# Tuning a minibinder against a DUF4304 protein

The surface this binder covers is a patch of strands and loops on a DUF4304 domain-containing protein from Aeromicrobium fastidiosum. It offers exposed backbone groups, a loop bearing serine, alanine and phenylalanine, and an arginine on a nearby strand. The binder is a helical miniprotein of 66 residues.

Target sequence: MPPLEPCHGSVWTRRPMAGASMQDHYRELVNGHLSPALRQRGFKGSAGRYVLPSATTWSLLELQKSAFSDRYHVRFTANLLVVSRSTWHHSGTAPTIASLCPQPGAEDERASAQVRLGMLASVHDVDDWWTVDPATDVATVAASFLTALDRHGMPWMKHRAGVMDRAG

Starting binder: MTFAEKNVKVFKDKVKEAEKELGGGDREELRRKIEEIMRLTLQDALGPDRPAVLKEAKKYFNEVMR

In silico complex, binder last:
């Protein structure tokens, strides 16, 4: 009966530096929960970049993890982007948040629109982010994110696409 | 408070934490740490805000390293 391993201190505790981390939980959240749910909603893509098919717009959702995240605490959001295909001059290449920033047409809502999901869902005009930490369950975080997407994100994307369709 | 203003505040707070953590030690290490914090801050910022956030971050960086 060698009980030493459960109670043995320094050698075994130093070894778990590479153990499960909130970064691993975030990967499970994205790959196991968000990607399948986004595909059920009509998005194409994976690994944090998703396209809602449209003949007249690029309608994109990009997940963003905070660069200040660590193994104990991960923060993330979604950046939503709708761009008129008729005004996007890089044919065959989808726009990204970075390629439109600072962008022509930021004031021209008939050509492009950009917003963070957390900004749409916020009641206090702040860009809320979702968090993965030891106290939270990834399925619960996913449900919260998808609720915001269903209530605010997808309606916003469809509205902006409609505005751009009428312009073009 | 705008997103750009929040990003600048976070930048300054993280720089102050780095200063305390290093305790007035290696200035080159502090410089490298601040540059990393600046880069991370810009990644979190909204794209349209990056020029303004960068300008303020550089201004504070220069003050710290004077």
């Amino acid at each position: 009966m060698p009980p030493l391993e459960p109670c043995h201190g320094s050698v075994w505790t130093r070894r778990p530096m590479a153990g499960a981390s909130m970064q691993d939980h975030y990967r499970e959240l994205v790959n196991g929960h968000l990607s399948p749910a986004l595909r059920q909603r009509g998005f194409k893509g994976s690994a944090g970049r998703y396209v809602l098919p449209s003949a007249t717009t690029w309608s994109l959702l990009e997940l963003q993890k905070s660069a200040f995240s660590d193994r104990y605490h991960v923060r993330f959001t979604a950046n939503l982007l709708v761009v008129s295909r008729s005004t996007w001059h890089h044919s065959g290449t989808a726009p990204t948040i970075a390629s439109l920033c600072p962008q022509p047409g930021a004031e021209d809502e008939r050509a492009s629109a950009q917003v963070r999901l957390g900004m749409l869902a916020s009641v206090h005009d702040v860009d809320d982010w979702w968090t993965v930490d030891p106290a939270t369950d990834v399925a619960t975080v996913a449900a919260s994110f998808l609720t915001a997407l269903d209530r605010h994100g997808m309606p916003w994307m469809k509205h902006r696409a409609g505005v751009m369709d009428r312009a073009g | 408070m705008t997103f750009a203003e929040k990003n600048v505040k976070v930048f300054k707070d993280k720089v102050k934490e780095a200063e305390k953590e290093l305790g007035g030690g290696d200035r080159e290490e502090l410089r490298r740490k601040i540059e990393e914090i600046m880069r991370l801050t810009l990644q979190d910022a909204l794209g349209p805000d990056r020029p303004a956030v960068l300008k303020e971050a550089k201004k504070y960086f220069n003050e710290v390293m004077r």

At the outset, binder residues 43 to 46, where helix 2 runs into a loop, meet the target's Gln64, Ser66, Ala67 and Arg116. Helix 1 reaches target Phe68 and Asp127.

All structures and changes in binding here are computed, not measured. Each step edits the reference, meaning the best design so far.

## Step 1: K6Y/L46Y

Per the model, K6Y/L46Y moves binding sharply upward from the start. In the binder's loop, Leu46 only rests against target Arg116. Tyr46 lies along Val115, Arg116 and Met119 and hydrogen-bonds to the Gln114 backbone. On helix 1, Tyr6 settles against target Val126, which Lys6 only grazed.

The pose shifts too, bringing binder Phe3 against target Asp125 and binder Pro51 against Pro104. A broad ring with a polar tip plausibly suits the exposed strand, though the step cannot divide the credit between the tyrosines. Both are carried forward.

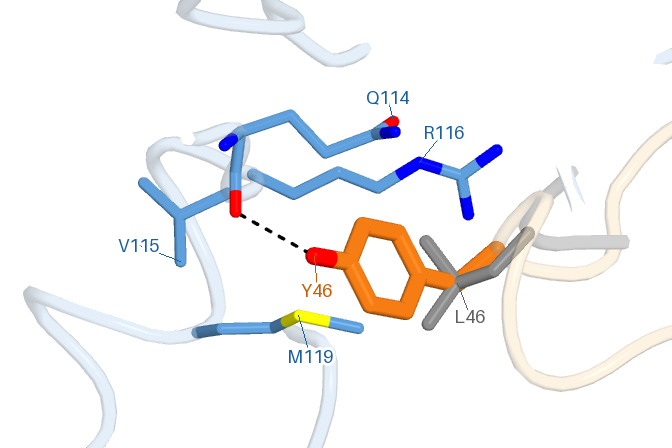
L46Y beside target Gln114, Val115, Arg116 and Met119, with the old side chain gray, the new one orange and target residues blue. These views use one predicted model apiece and draw its polar contacts as dashes; the description keeps to bonds found in a majority of the models.

## Step 2: A45H/G47F

The prediction places A45H/G47F far below the reference. Binder Ala45 hydrogen-bonds through its backbone to target Arg116, and Gly47, at the start of helix 3, brushes target Pro102. The variant cannot be placed reliably. Large rings may crowd this turn, but either edit could be responsible.

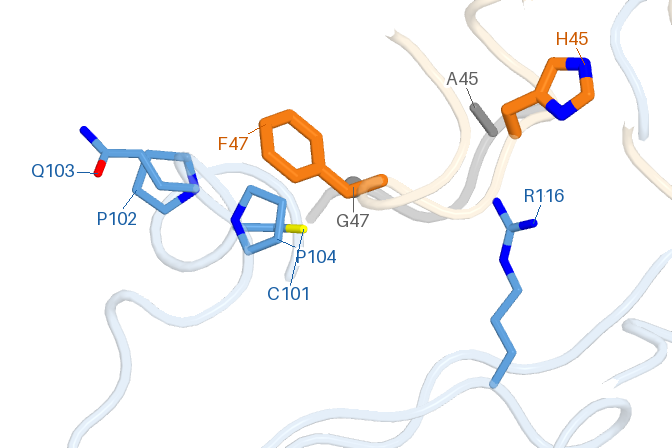
A45H/G47F with target residues Cys101 to Pro104 and Arg116.

## Step 3: Y46V

In silico, the affinity of Y46V declines steeply from the reference. Valine still touches target Arg116 but gives up Val115, Met119 and the bond to the Gln114 backbone, while binder Pro51 leaves Pro104. This isolates the value of Tyr46: a short, branched side chain apparently cannot span the strand, and it has no hydroxyl to offer.

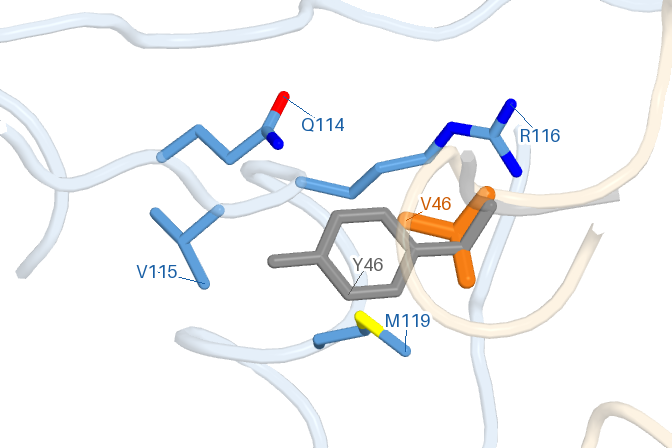
Y46V with target Gln114, Val115, Arg116 and Met119.

## Step 4: L40Y

Should L40Y be made, recognition of the target is expected to improve. On binder helix 2, leucine and tyrosine both lie against target Ala67 and Phe68. An aromatic ring may fit Phe68 better, although the unchanged partners leave that a guess. The gain comes despite binder Pro51 losing target Pro104, and Tyr40 joins the reference.

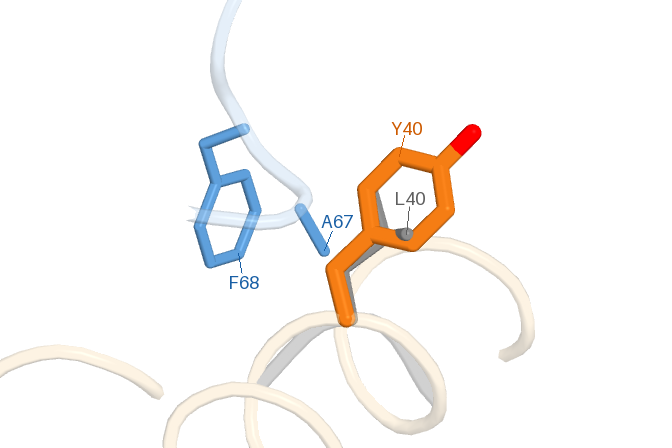
L40Y with target Ala67 and Phe68.

## Step 5: D44N/Y46K

For D44N/Y46K, the computed call is much weaker binding than the reference. Binder Asp44, at the end of helix 2, hydrogen-bonds to target Ser66 and the Ala67 backbone, sits against Trp129, and bonds to Arg116 through its own backbone.

No dependable pose emerges for the variant. Asparagine removes the charge, while lysine replaces the Tyr46 ring with a positive group near target Arg116. Either could be costly.

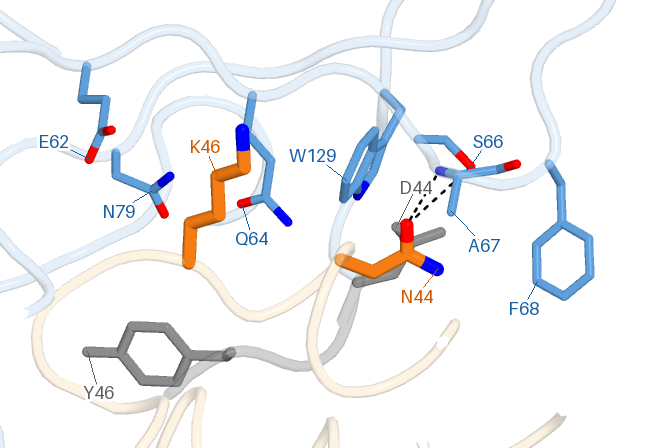
D44N/Y46K with target residues including Gln64, Ser66, Ala67 and Trp129.

## Step 6: D44P

D44P on the binder sends predicted binding far down from the reference, leaving its placement uncertain. Proline has no side-chain acceptor for target Ser66 or the Ala67 backbone, and it may also distort the end of helix 2.

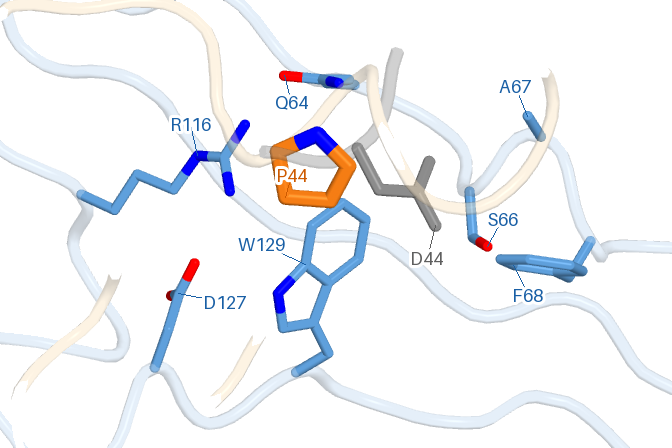
D44P laid onto the earlier design's pose, near target Ser66, Ala67, Arg116 and Trp129.

## Step 7: D44G

After D44G, modelled binding drops far below the reference, again without a trustworthy pose. Glycine adds no bulk, so crowding is an unlikely cause. The simplest reading is that the carboxylate's bonds to the target loop matter, though extra backbone flexibility may contribute.

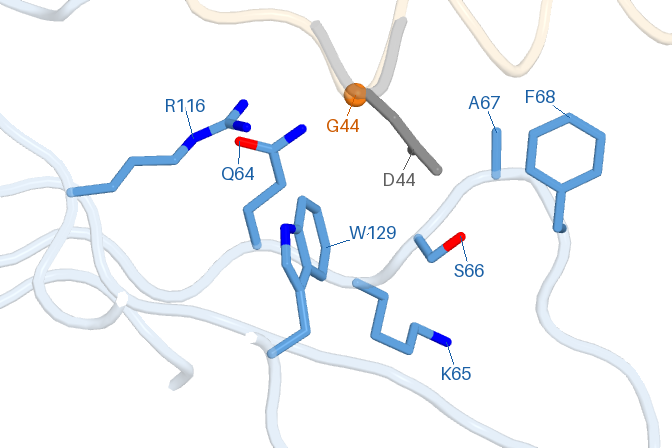
D44G overlaid on the earlier pose, with target Gln64 to Phe68, Arg116 and Trp129.

## Step 8: Q43F/D44L

Assessed computationally, Q43F/D44L lands far below the reference. Binder Gln43 touches target Ala67 and bonds through its backbone to Gln64. The variant has no credible pose to compare. Leucine probably leaves the polar partners of Asp44 unsatisfied, but the effect of Phe43 cannot be separated out.

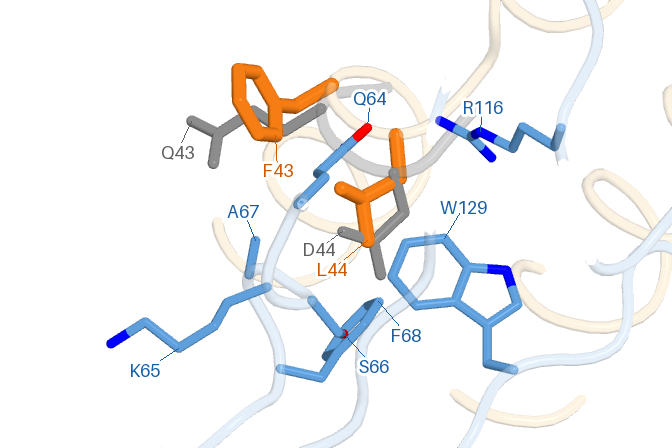
Q43F/D44L overlaid on the earlier pose, with target Gln64 to Phe68, Arg116 and Trp129.

## Step 9: Y40L/Y46H

The computed affinity of Y40L/Y46H declines relative to the reference. Binder Leu40 still meets target Ala67 and Phe68. His46 keeps contact with target Gln114, Arg116 and Met119 but loses Val115 and the backbone hydrogen bond. Since Y40L undoes the gain of step 4, histidine's own share is unclear.

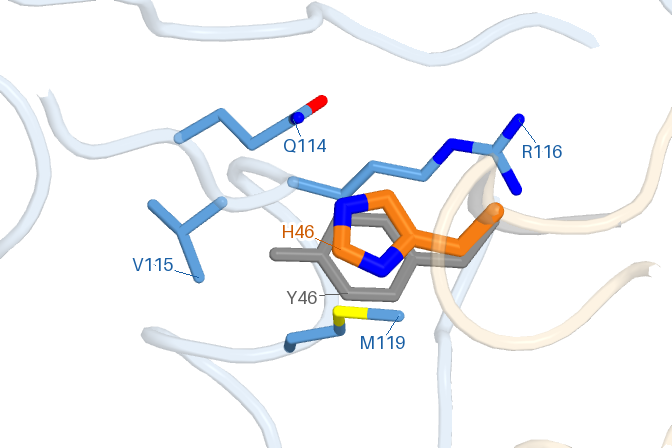
Y46H with target Gln114, Val115, Arg116 and Met119.

## Step 10: I37Y/A45E

With I37Y/A45E, recognition is predicted to deteriorate severely. In the reference, Ile37 on binder helix 2 leans on target Phe68, and the Ala45 backbone bonds to target Arg116. Glutamate might look like a partner for that arginine, yet no reliable complex results. Either larger side chain may lack room.

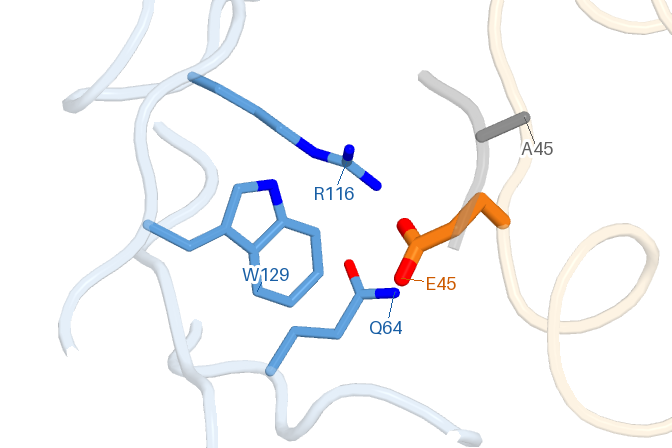
A45E laid onto the earlier pose, with target Gln64, Arg116 and Trp129.

## Step 11: T41K/D44E

The model's call on T41K/D44E is greatly weakened binding. Binder Thr41 only skims target Phe68, and lysine puts a long, charged chain there. Glutamate keeps the charge of Asp44 but carries it one methylene farther. With the variant's placement unresolved, contacts cannot tell us which edit does the harm.

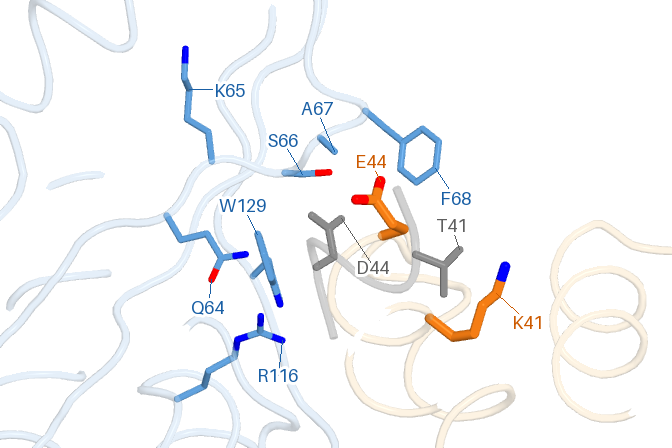
T41K/D44E with target Gln64 to Phe68, Arg116 and Trp129.

## Step 12: D44E/Y46F

D44E/Y46F takes predicted binding far down against the reference. Binder Glu44 retains target Ser66, Trp129 and Arg116, and adds contact with Phe68 and a salt bridge to Arg75, but loses the bond to the Ala67 backbone. Phe46 covers the same target residues as tyrosine, without the bond to the Gln114 backbone.

Each conservative edit thus removes a hydrogen bond to the target's main chain. Those bonds may be worth more than the new salt bridge, though neither loss is tested alone.

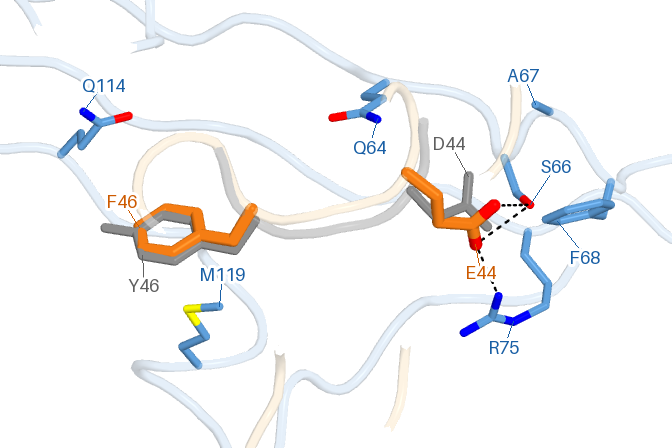
D44E/Y46F with target residues including Ser66, Ala67, Arg75 and Gln114.

## Step 13: F3N

Per the model, F3N moves binding upward from the reference. Phe3, early in binder helix 1, lies against target Met119, Asp125, Val126 and Asp127. Asn3 stays against Val126 and Asp127 and hydrogen-bonds to the backbones of Asp125 and Asp127. Binder Pro51 also regains target Pro104.

A small amide seems to suit this acidic loop better than a hydrophobic ring, presumably because it can pair with exposed main chain. Asn3 is carried forward.

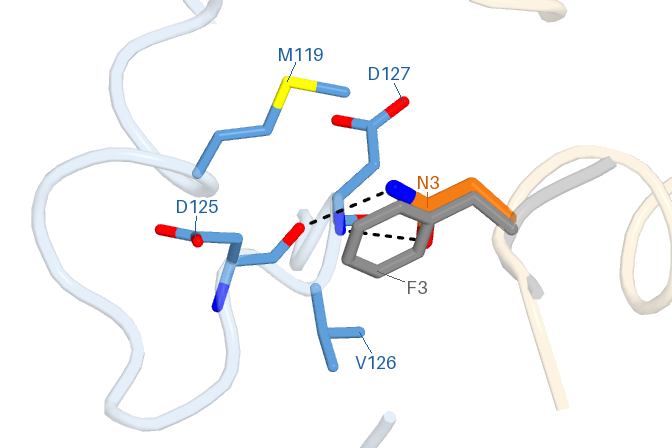
F3N, with the old binder laid onto the new pose, beside target Met119, Asp125, Val126 and Asp127.

## Step 14: Q43D/K59A

The prediction puts Q43D/K59A below the reference. Binder Asp43 keeps its backbone bond to target Gln64 but no longer touches Ala67. Elsewhere, binder Asn3 loses its bond to Asp125 and its packing against Asp127, and binder Ile37 leaves Phe68, suggesting a change in seating. Position 59 on helix 3 has no persistent target contact in either form, although an indirect effect remains possible.

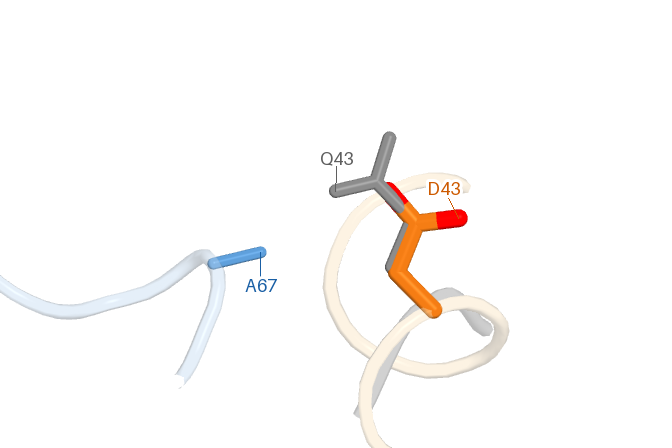
Q43D with target Ala67.

## Step 15: Y46L/G47T

In silico, the affinity of Y46L/G47T falls far short of the reference. Binder Leu46 touches target Arg116, Met119 and Asp127 but forfeits Val115 and the Gln114 backbone bond. Thr47 makes its own hydrogen bond to target Gln114.

Binder Val10 gains target Phe68, and binder Gln43 trades contact with Ala67 for a backbone bond to Arg116. These additions do not compensate, and step 3 makes the missing tyrosine a likely contributor.

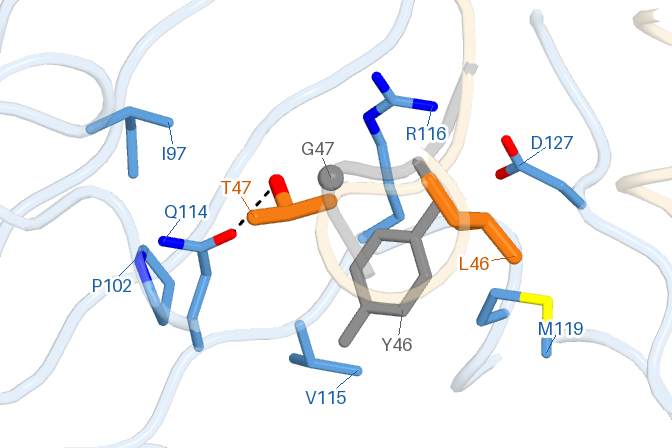
Y46L/G47T with target residues including Gln114, Val115, Arg116, Met119 and Asp127.

## Step 16: G47T

Should G47T be made alone, recognition is expected to deteriorate. Binder Gly47 has no lasting target contact in the reference, whereas Thr47 meets target Ile97 and Cys101. Binder Pro51 leaves Pro104, and even the loss of a like-charge approach between binder Arg50 and target Arg116 does not rescue the variant.

Glycine may permit a turn into helix 3 that larger residues disturb. The decline is milder than in step 15, consistent with an added cost from Y46L there.

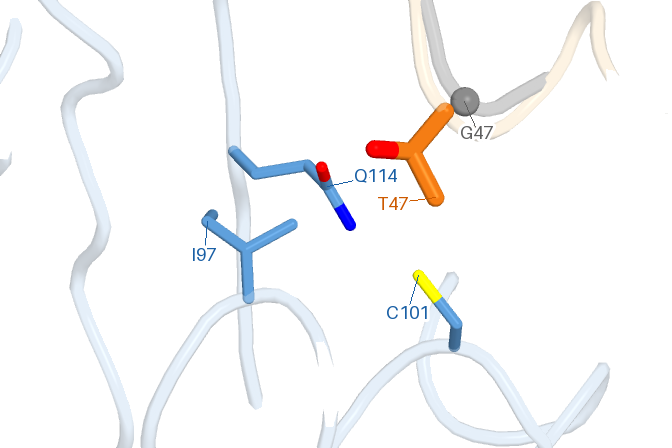
G47T with target Ile97, Cys101 and Gln114.

## Step 17: N3W/D44F

For N3W/D44F, the computed verdict is much weaker binding than the reference, with no convincing pose. Both edits replace a small polar side chain that bonds to target backbone with a bulky ring. Earlier results at binder position 44 make D44F a suspect, but Trp3 may contribute.

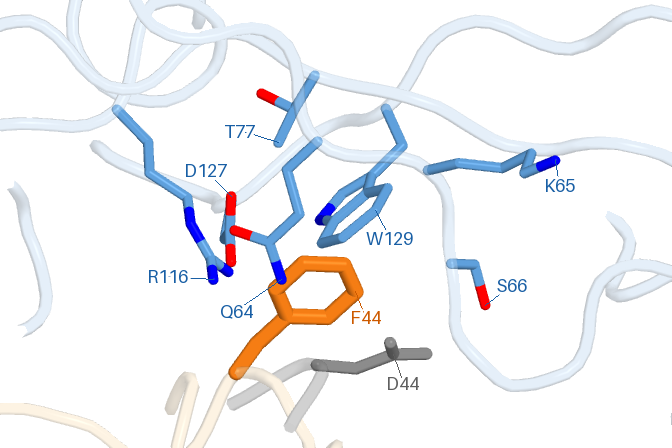
D44F laid onto the earlier pose, near target Gln64, Ser66, Arg116 and Trp129.

## Step 18: A4R

A4R on the binder brings predicted binding down from the reference. Neither side chain at this helix 1 position holds a target contact. Binder Pro51 loses target Pro104, but that also accompanies the gain in step 4, so the contacts do not explain this result.

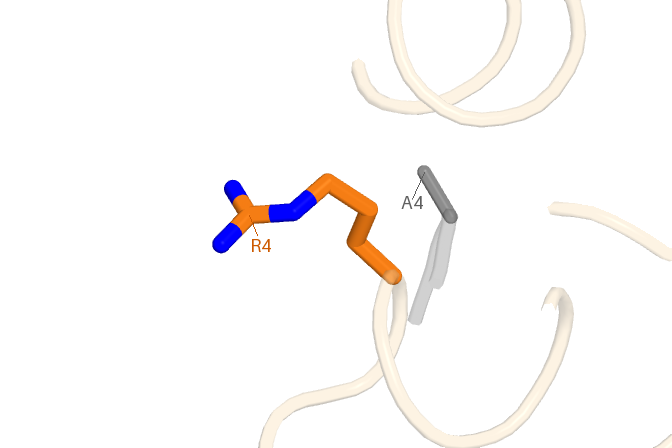
A4R, with no target residue close enough to be drawn.

## The best design and what the target favors

The best design is the reference from step 13, carrying F3N/K6Y/L40Y/L46Y. It is predicted to bind far better than the start, and its interface is modelled with confidence.

Final binder: MTNAEYNVKVFKDKVKEAEKELGGGDREELRRKIEEIMRYTLQDAYGPDRPAVLKEAKKYFNEVMR

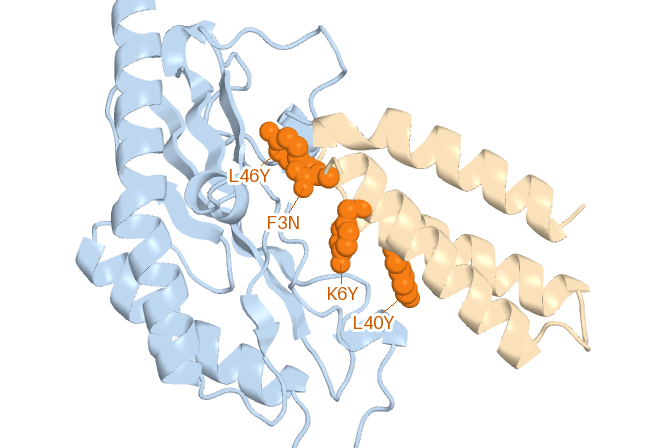
The whole final complex, with the target pale blue, the binder pale orange and side chains that differ from the start as orange spheres.

The predictions favor binder side chains that hydrogen-bond to the target's exposed backbone. Asp44 supplies a short carboxylate for target Ser66 and Ala67, and every variant replacing it fares much worse. Tyr46 lays a ring along target Val115, Arg116 and Met119 while bonding to Gln114. Asn3 offers a small amide to the target loop from Asp125 to Asp127.

Around these, the predictions prefer tyrosine to leucine at binder position 40, against target Ala67 and Phe68, and glycine to threonine at 47. The case for binder Tyr6, Ile37, Gln43 and Ala45 is less certain, since none is tested alone. The modelled results argue against adding bulk on either side of Tyr46, shortening that tyrosine, or trading hydrogen bonds to the target's backbone for extra contacts elsewhere.